# Side-chain swaps in a minibinder for a bacterial PTS EIIA type-2 domain-containing protein

Target sequence: MKYKTVKLKSKNKTKIIKELVTASSIKKEYKGNVINDIIAFEKRFNKSLWDDYVIFRYISDKIKESEVIFGFSEEGVKYNYYDDELKHIFLLILVGNDCKEVVELITFYKKLLSDEEVINYIIENKGENIFEDRFLFKPEEIKK

Starting binder: GVEEQIRIVGDYLEQGDPDTAANQLNENRVPLDDAAEILRAISGQSADDARAFIRAVVQIADEDIAIKADHTYEELQQ

Folding the sequences together gives this model.
């Protein structure tokens, strides 16, 4: 499992997706298609207005090693048209063809990011060094 | 109701459009118990459609729906 962090600069949701995919280990020739696919999925959904975070996911046999990219927006992003609350935390989950792994990762991060102390820690540290803290943010080190 | 949602989802799966089928769960803001019932019904109708459906649901649906549907699918595979 690969883990990366990225400081998000854009306030536009499609550009956030581009920043996350660009930071990933996906081969350069596939990044454009992945970006477009995720954007298309987002146009078809009404995301929850109440979560402090957004989780993007992408499943493809082009992904040889699963990867989590943690994106942090210091200024925040107005993600939904009707949501006045700014979102600071954006994850991208990339998985080969294992639906179970995607759900396990979603379950783990949704539980982790439902904890206000975790959110406050992330915000206070401006999203830095999230995966360098020993075990809180890497599911394989906890599930053992 | 849930019976109409099962028919609509099943029709999209029969047409080979599992992404639109999965998106029905989001657009109708389906309760978690209904999402599970839809998946059970699809699984009883076609294993291939259920597999295509759960893959699309896990990729596209809201996180709570994806989790509920996957747990339901795992129970059916026992």
């Amino acid at each position: 499992m690969k883990y990366k962090t990225v400081k998000l600069k854009s306030k536009n949701k499609t550009k956030i997706i581009k920043e996350l995919v660009t930071a990933s280990s996906i081969k350069k020739e596939y990044k454009g298609n992945v970006i477009n696919d995720i954007i298309a999925f987002e146009k078809r959904f009404n995301k929850s207005l109440w979560d402090d975070y957004v989780i993007f996911r992408y499943i493809s046999d082009k992904i040889k090693e699963s990867e989590v990219i943690f994106g942090f927006s210091e200024e925040g992003v107005k993600y939904n048209y009707y949501d006045d609350e700014l979102k600071h935390i954006f994850l991208l989950i990339l998985v080969g063809n294992d639906c179970k792994e995607v759900v396990e990762l979603i379950t783990f991060y949704k539980k982790l990011l439902s904890d206000e102390e975790v959110i406050n820690y992330i915000i206070e540290n401006k999203g830095e060094n999230i995966f360098e803290d020993r075990f809180l943010f890497k599911p394989e080190e906890i599930k053992k | 109701g849930v019976e109409e949602q099962i028919r609509i989802v099943g029709d999209y799966l029969e047409q080979g459009d599992p992404d639109t089928a999965a998106n029905q769960l989001n657009e109708n803001r389906v309760p978690l118990d209904d999402a599970a019932e839809i998946l059970r019904a699809i699984s009883g109708q076609s294993a291939d459609d259920a597999r295509a459906f759960i893959r699309a649901v896990v990729q596209i649906a809201d996180e709570d729906i994806a989790i509920k549907a996957d747990h339901t699918y795992e129970e059916l595979q026992q």

All structures and binding outcomes here are computed predictions, untested by experiment.

## Step 1

The starting binder is the first working design. What do Q to L at position 5 and D to F at position 19 do to its predicted affinity? Q5 has no steady target contact, and D19 grazes the target's F41 and R44.

Result: They lower it sharply. The variant has no reliable placement on the target, so contacts cannot show which swap is responsible.

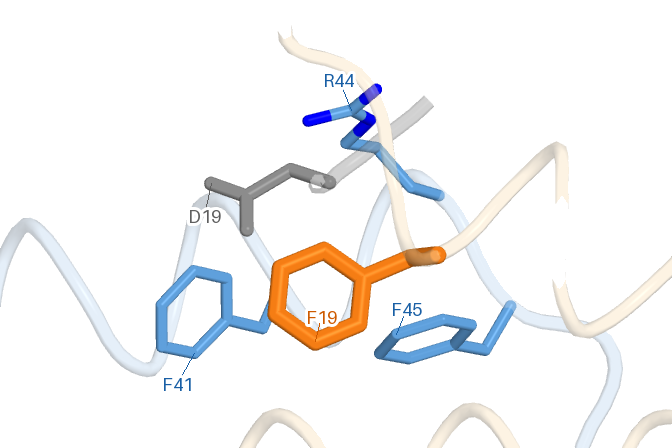
D to F at position 19, overlaid on the earlier pose near target F41, R44 and F45, with the old side chain gray, the new one orange and target residues blue. Each close-up shows one of several predicted models, with close polar atoms joined by dashes; the description keeps to bonds found in a majority of the models.

## Step 2

Is a variant with I to V at position 60 and I to P at position 67 predicted to bind more strongly? I60 rests against the target's F41 and F45, and I67 against its V103.

Result: No, it appears to bind far more weakly, and its pose is uncertain. Valine offers less nonpolar surface, and proline may disrupt the binder's fifth helix.

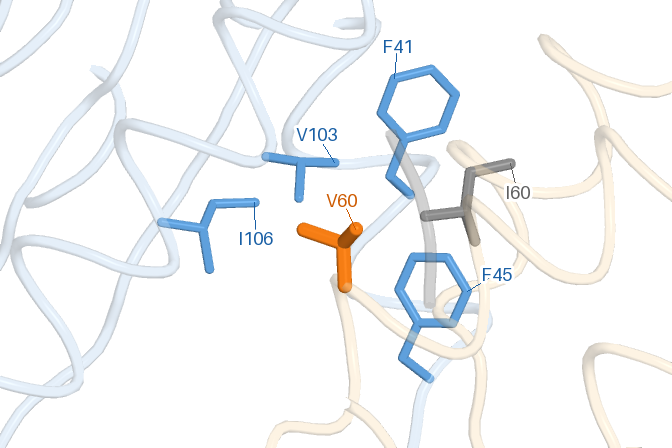
I to V at position 60, overlaid on the earlier pose near target F41 and F45.

## Step 3

Do V to I at position 58 and I to M at position 67 enhance predicted binding? V58 sits among the target's I59, C99, V102 and V103, and its backbone hydrogen-bonds to target R57. I67 touches target V103.

Result: No, they greatly reduce it, leaving no dependable pose. Both swaps stay hydrophobic, which suggests that shape matters here too.

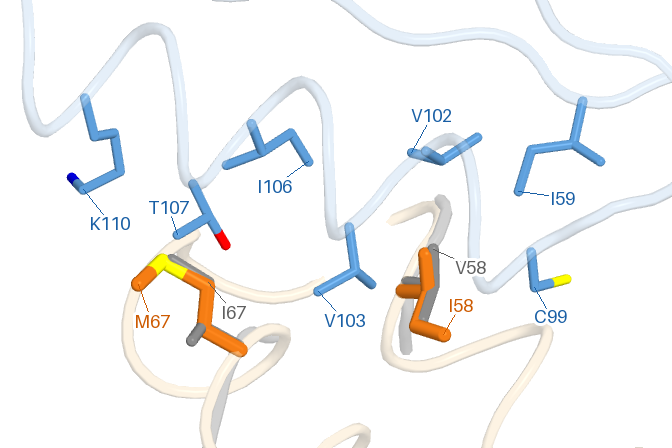
V to I at position 58 and I to M at position 67, near target C99, V102, V103 and I106.

## Step 4

Would Q to R at position 59 and A to Q at position 61 strengthen, weaken or preserve binding? Q59 lies against the target's F41 and I59 and hydrogen-bonds to the latter's backbone. A61, in a loop, makes a backbone hydrogen bond with target R57.

Result: They weaken it greatly, by this estimate, and no clear pose emerges. Longer side chains may not fit so close to the target's strand.

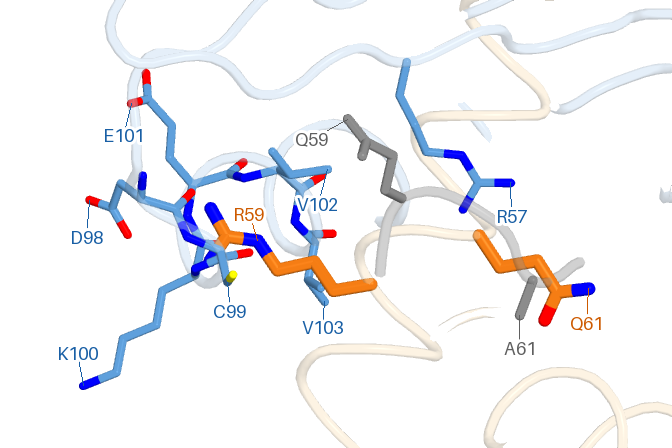
Q to R at position 59 and A to Q at position 61, overlaid on the earlier pose near target R57, C99 and V102.

## Step 5

What do Q to L at position 5 and G to E at position 44 do to predicted affinity? These residues, in the binder's first and third helices, have no steady target contact.

Result: They raise it, and both enter the working design. Neither gains a contact, and binder N26 loses its packing on target F45, so the interface does not explain the gain. Replacing glycine may steady its helix. With L5 tolerated here, F19 becomes the likelier problem in step 1.

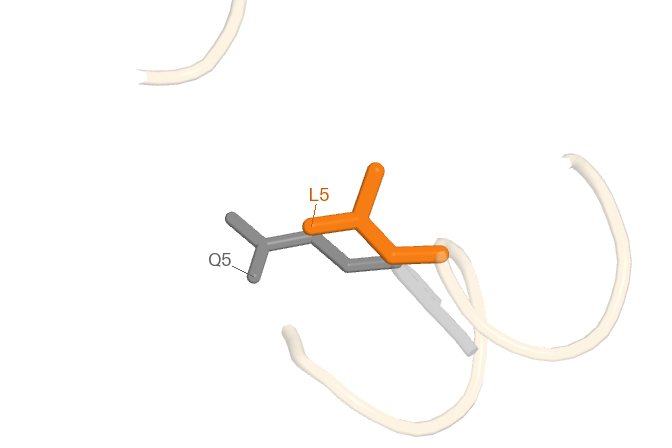
Q to L at position 5, with no target residue close enough to draw.

## Step 6

Is a variant with N to S at position 26, E to S at position 27, V to W at position 58 and I to Y at position 67 predicted to bind more strongly? N26 and E27 skim the target's N46. V58 contacts target R57, C99, V102 and V103, and I67 meets target V103, I106 and T107.

Result: No, it appears far weaker and cannot be placed with confidence. The aromatic rings may crowd the target's helix, though no swap is isolated.

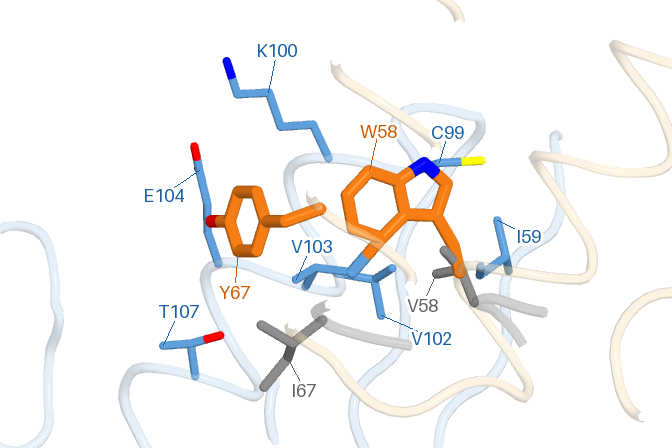
V to W at position 58 and I to Y at position 67, near target C99, V102, V103 and T107.

## Step 7

Do D to F at position 70 and E to R at position 74 enhance predicted binding? In the binder's fifth helix, D70 touches the target's V103 and E74 its K100.

Result: Yes, they enhance it, and both are kept. F70 spreads across target C99, K100 and V103, while R74 puts a positive charge near that same lysine. Covering this largely nonpolar surface plausibly outweighs the repulsion.

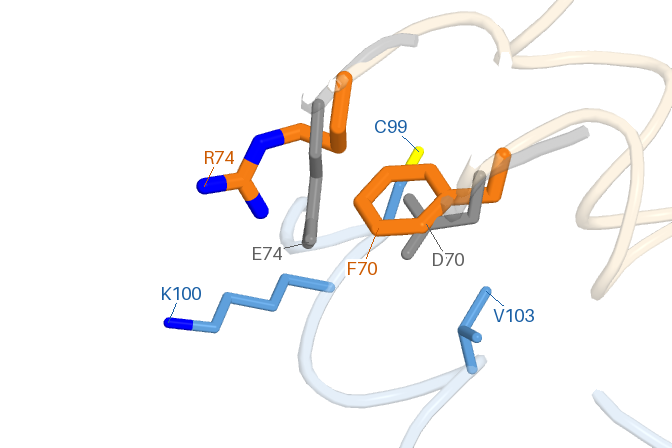
D to F at position 70 and E to R at position 74, beside target C99, K100 and V103.

## Step 8

Would D to L at position 64 and A to V at position 66 strengthen, weaken or preserve binding? D64 forms a salt bridge with the target's K110, and A66 brushes its R57.

Result: They weaken it, by this estimate, so the working design stands. L64 touches K110 without pairing with its charge, and V66 makes only glancing contacts. Binder E63 also loses a salt bridge with target K47. The missing charge pairs probably contribute.

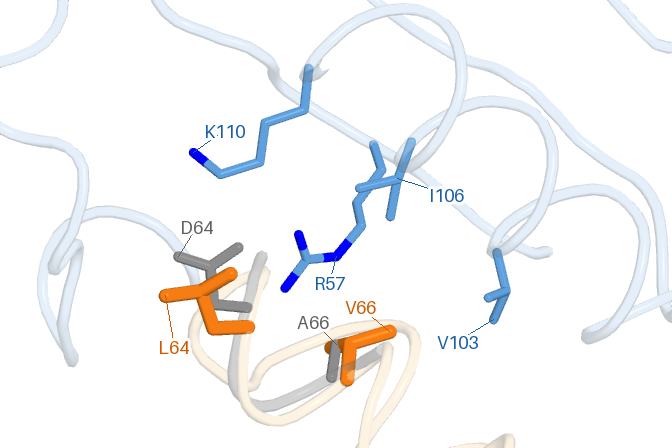
D to L at position 64 and A to V at position 66, near target R57, V103, I106 and K110.

## Step 9

What do Q to T at position 59, I to E at position 60, D to Y at position 62 and H to M at position 71 do to predicted affinity? Q59 bonds to the backbone of target I59, and both Q59 and I60 touch target F41. D62 meets target F45, while H71 grazes target V103.

Result: They lower it sharply, with no trustworthy pose. Threonine may be too short for the hydrogen bond, and glutamate suits an aromatic surface poorly.

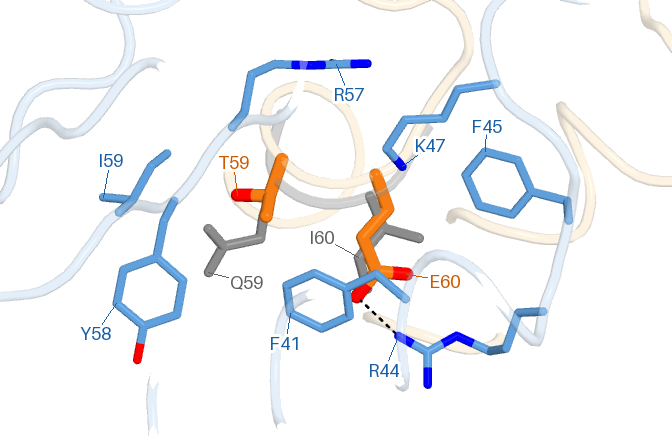
Q to T at position 59 and I to E at position 60, near target F41, F45 and I59.

## Step 10

Is a variant with N to M at position 26 and V to Y at position 58 predicted to bind more strongly? N26 again rests on the target's F45, and V58 nestles among its I59, C99, V102 and V103.

Result: No, it appears far weaker, and its placement is unresolved. Like steps 3 and 6, this hints at little spare room around position 58.

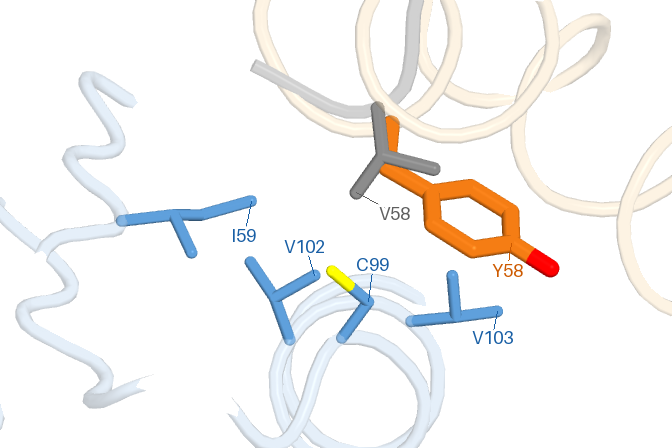
V to Y at position 58, near target I59, C99, V102 and V103.

## Step 11

Do A to L at position 61 and I to T at position 67 enhance predicted binding? A61 bonds through its backbone to the target's R57, and I67 leans on its I106 and T107.

Result: No, they greatly reduce it. L61 keeps the backbone bond, but T67 packs against target V103 instead. Binder V58, D62 and E63 lose contact with target C99, F45 and K110, respectively. The bulkier loop residue or the more polar threonine may loosen the fit.

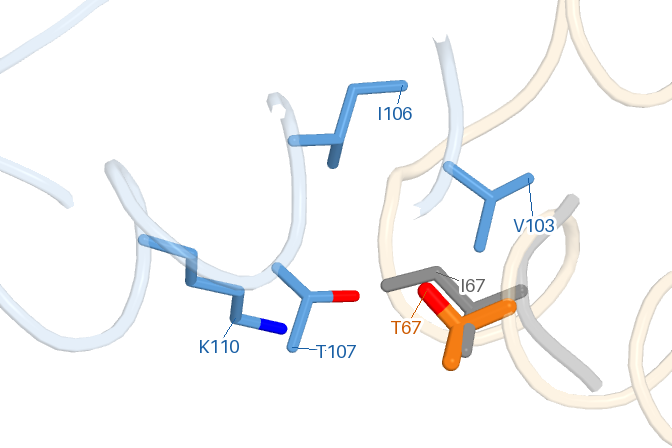
I to T at position 67, near target V103, I106 and T107.

## Step 12

Would D to L at position 19, R to W at position 55, A to R at position 61 and I to V at position 67 strengthen, weaken or preserve binding? D19 skims target F41. R55 touches target I59 and C99 and hydrogen-bonds to target N97 and the I59 backbone. A61 bonds to target R57, and I67 meets target I106 and T107.

Result: They weaken it greatly, by this estimate, and no convincing pose remains. Tryptophan probably cannot reproduce arginine's hydrogen bonds, but any of the swaps could contribute.

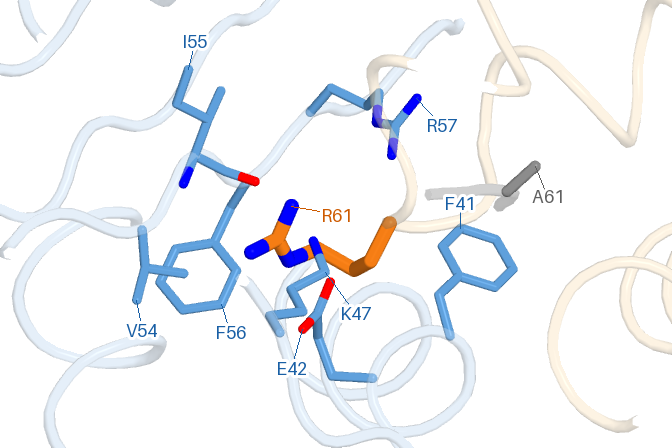
A to R at position 61, overlaid on the earlier pose near target F41, K47 and R57.

## Step 13

What do E to R at position 14 and R to E at position 74 do to predicted affinity? E14, in the binder's first helix, has no steady target contact. R74 sits near the target's K100, also positive.

Result: They raise it, and both are carried forward. The restored E74 forms a salt bridge with K100, while R14 stays clear of the target. Turning repulsion into attraction is the likeliest explanation.

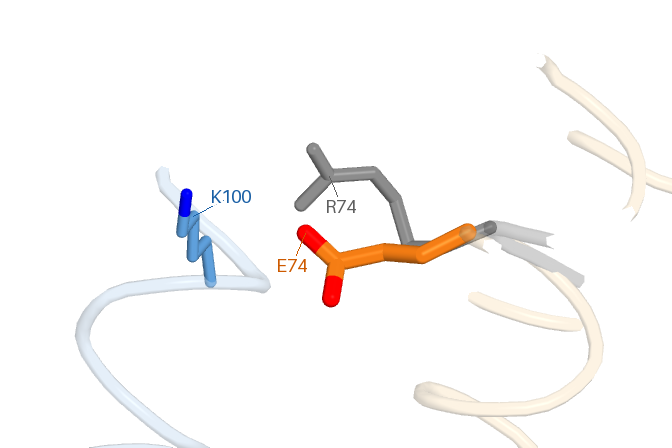
R to E at position 74, beside target K100.

## Step 14

Is a variant with V to I at position 58, E to R at position 63, F to R at position 70 and E to L at position 74 predicted to bind more strongly? V58 and F70 both touch the target's C99 and V103. E63 forms a salt bridge with target K47, and E74 with target K100.

Result: No, it appears far weaker, with no settled pose. Trading acids and an aromatic ring for arginines and leucine probably suits this lysine-rich surface poorly.

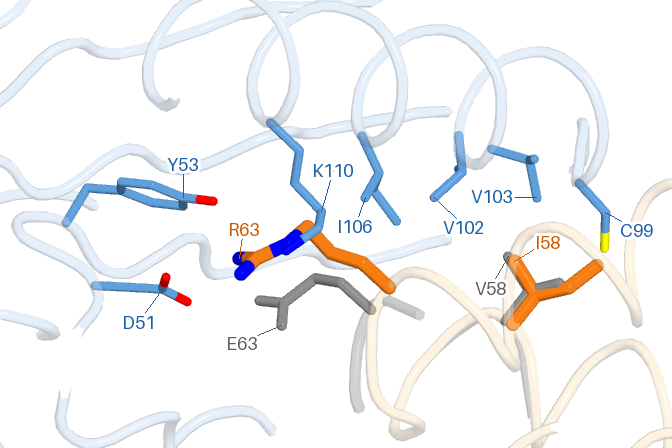
V to I at position 58 and E to R at position 63, overlaid on the earlier pose near target V102, V103, I106 and K110.

## Step 15

Do N to L at position 23, E to Y at position 27, D to N at position 62 and F to Y at position 70 enhance predicted binding? N23 touches the target's R44, which E27 only grazes. D62 brushes target F45 and R57, and F70 covers target C99, K100 and V103.

Result: Yes, they enhance it, and all join the working design. L23 meets target K43, Y27 has no steady contact, and N62 hydrogen-bonds to the backbone of target N46. Y70 keeps the ring's contacts. Binder Q59 and E63 gain packing on target Y58 and I55, respectively, although E74 loses its salt bridge. A better-seated loop may help, but no single swap can take the credit.

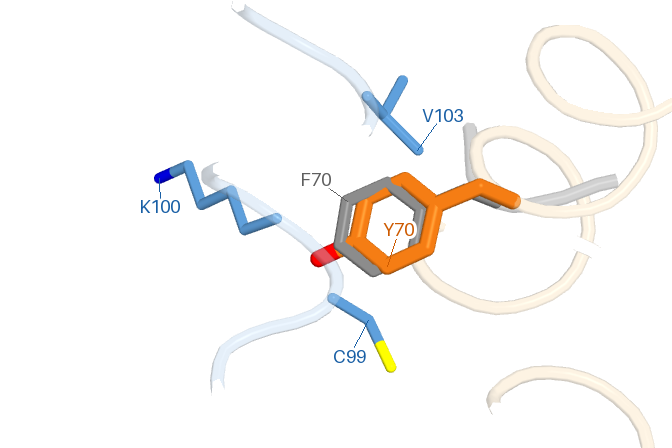
F to Y at position 70, against target C99, K100 and V103.

## Step 16

Would R to I at position 55 and I to W at position 60 strengthen, weaken or preserve binding? R55 lies against the target's I59 and C99 and hydrogen-bonds to its N97. I60 touches target F41.

Result: They weaken it greatly, by this estimate. The new isoleucine retains only the C99 contact, while W60 reaches target D37, F41 and Y58. Binder Q59 slips off F41, and binder E63 loses a salt bridge with target R57. The tryptophan's wider reach apparently cannot offset these losses.

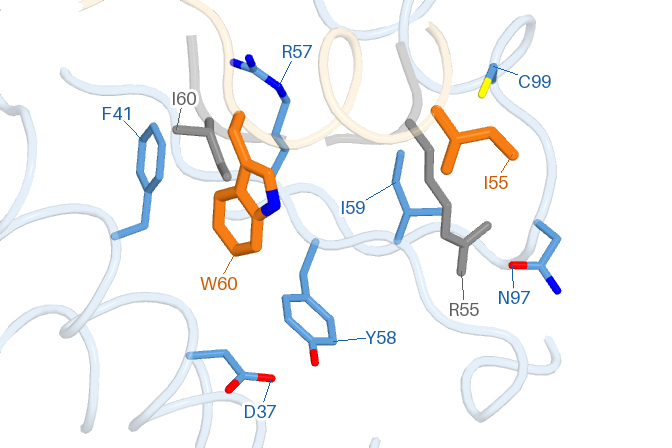
R to I at position 55 and I to W at position 60, near target D37, F41, Y58, N97 and C99.

## What this target wants

The best design comes from step 15. It has a confidently modelled interface and is predicted to bind far better than the start.

Final binder: GVEELIRIVGDYLRQGDPDTAALQLNYNRVPLDDAAEILRAISEQSADDARAFIRAVVQIANEDIAIKAYHTYEELQQ

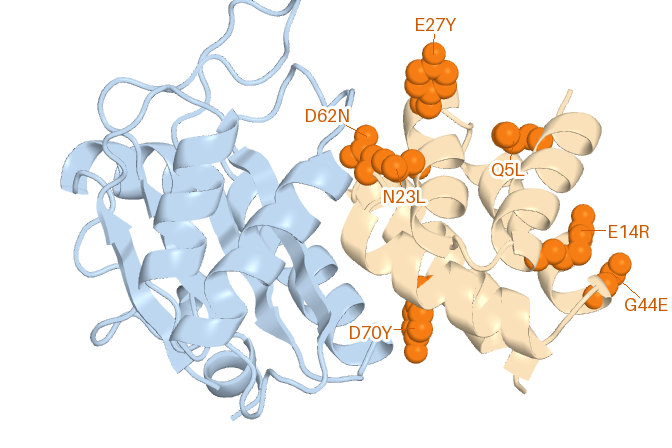
The final complex, with the target pale blue, the binder pale orange and side chains that differ from the start as orange spheres.

The predictions favor keeping the binder's central contacts. V58 supplies a compact hydrophobe against target C99, V102 and V103, while I60 covers target F41 and I67 covers target I106 and T107. The long polar side chains of R55 and Q59 hydrogen-bond to target N97 and the I59 backbone, respectively. V58 and the small A61 bond through their backbones to target R57.

Around this core, the predictions favor an aromatic ring at position 70 and acids at positions 63 and 64, facing target R57 and K110. Glutamate seems preferable to arginine at position 74, and asparagine at position 62 offers a hydrogen bond to the target's loop.

They disfavor extra bulk at positions 58 and 61, replacing R55, Q59, I60 or I67, and positive charge beside the target's lysines. Because the swaps always come in groups, each of these preferences remains an inference.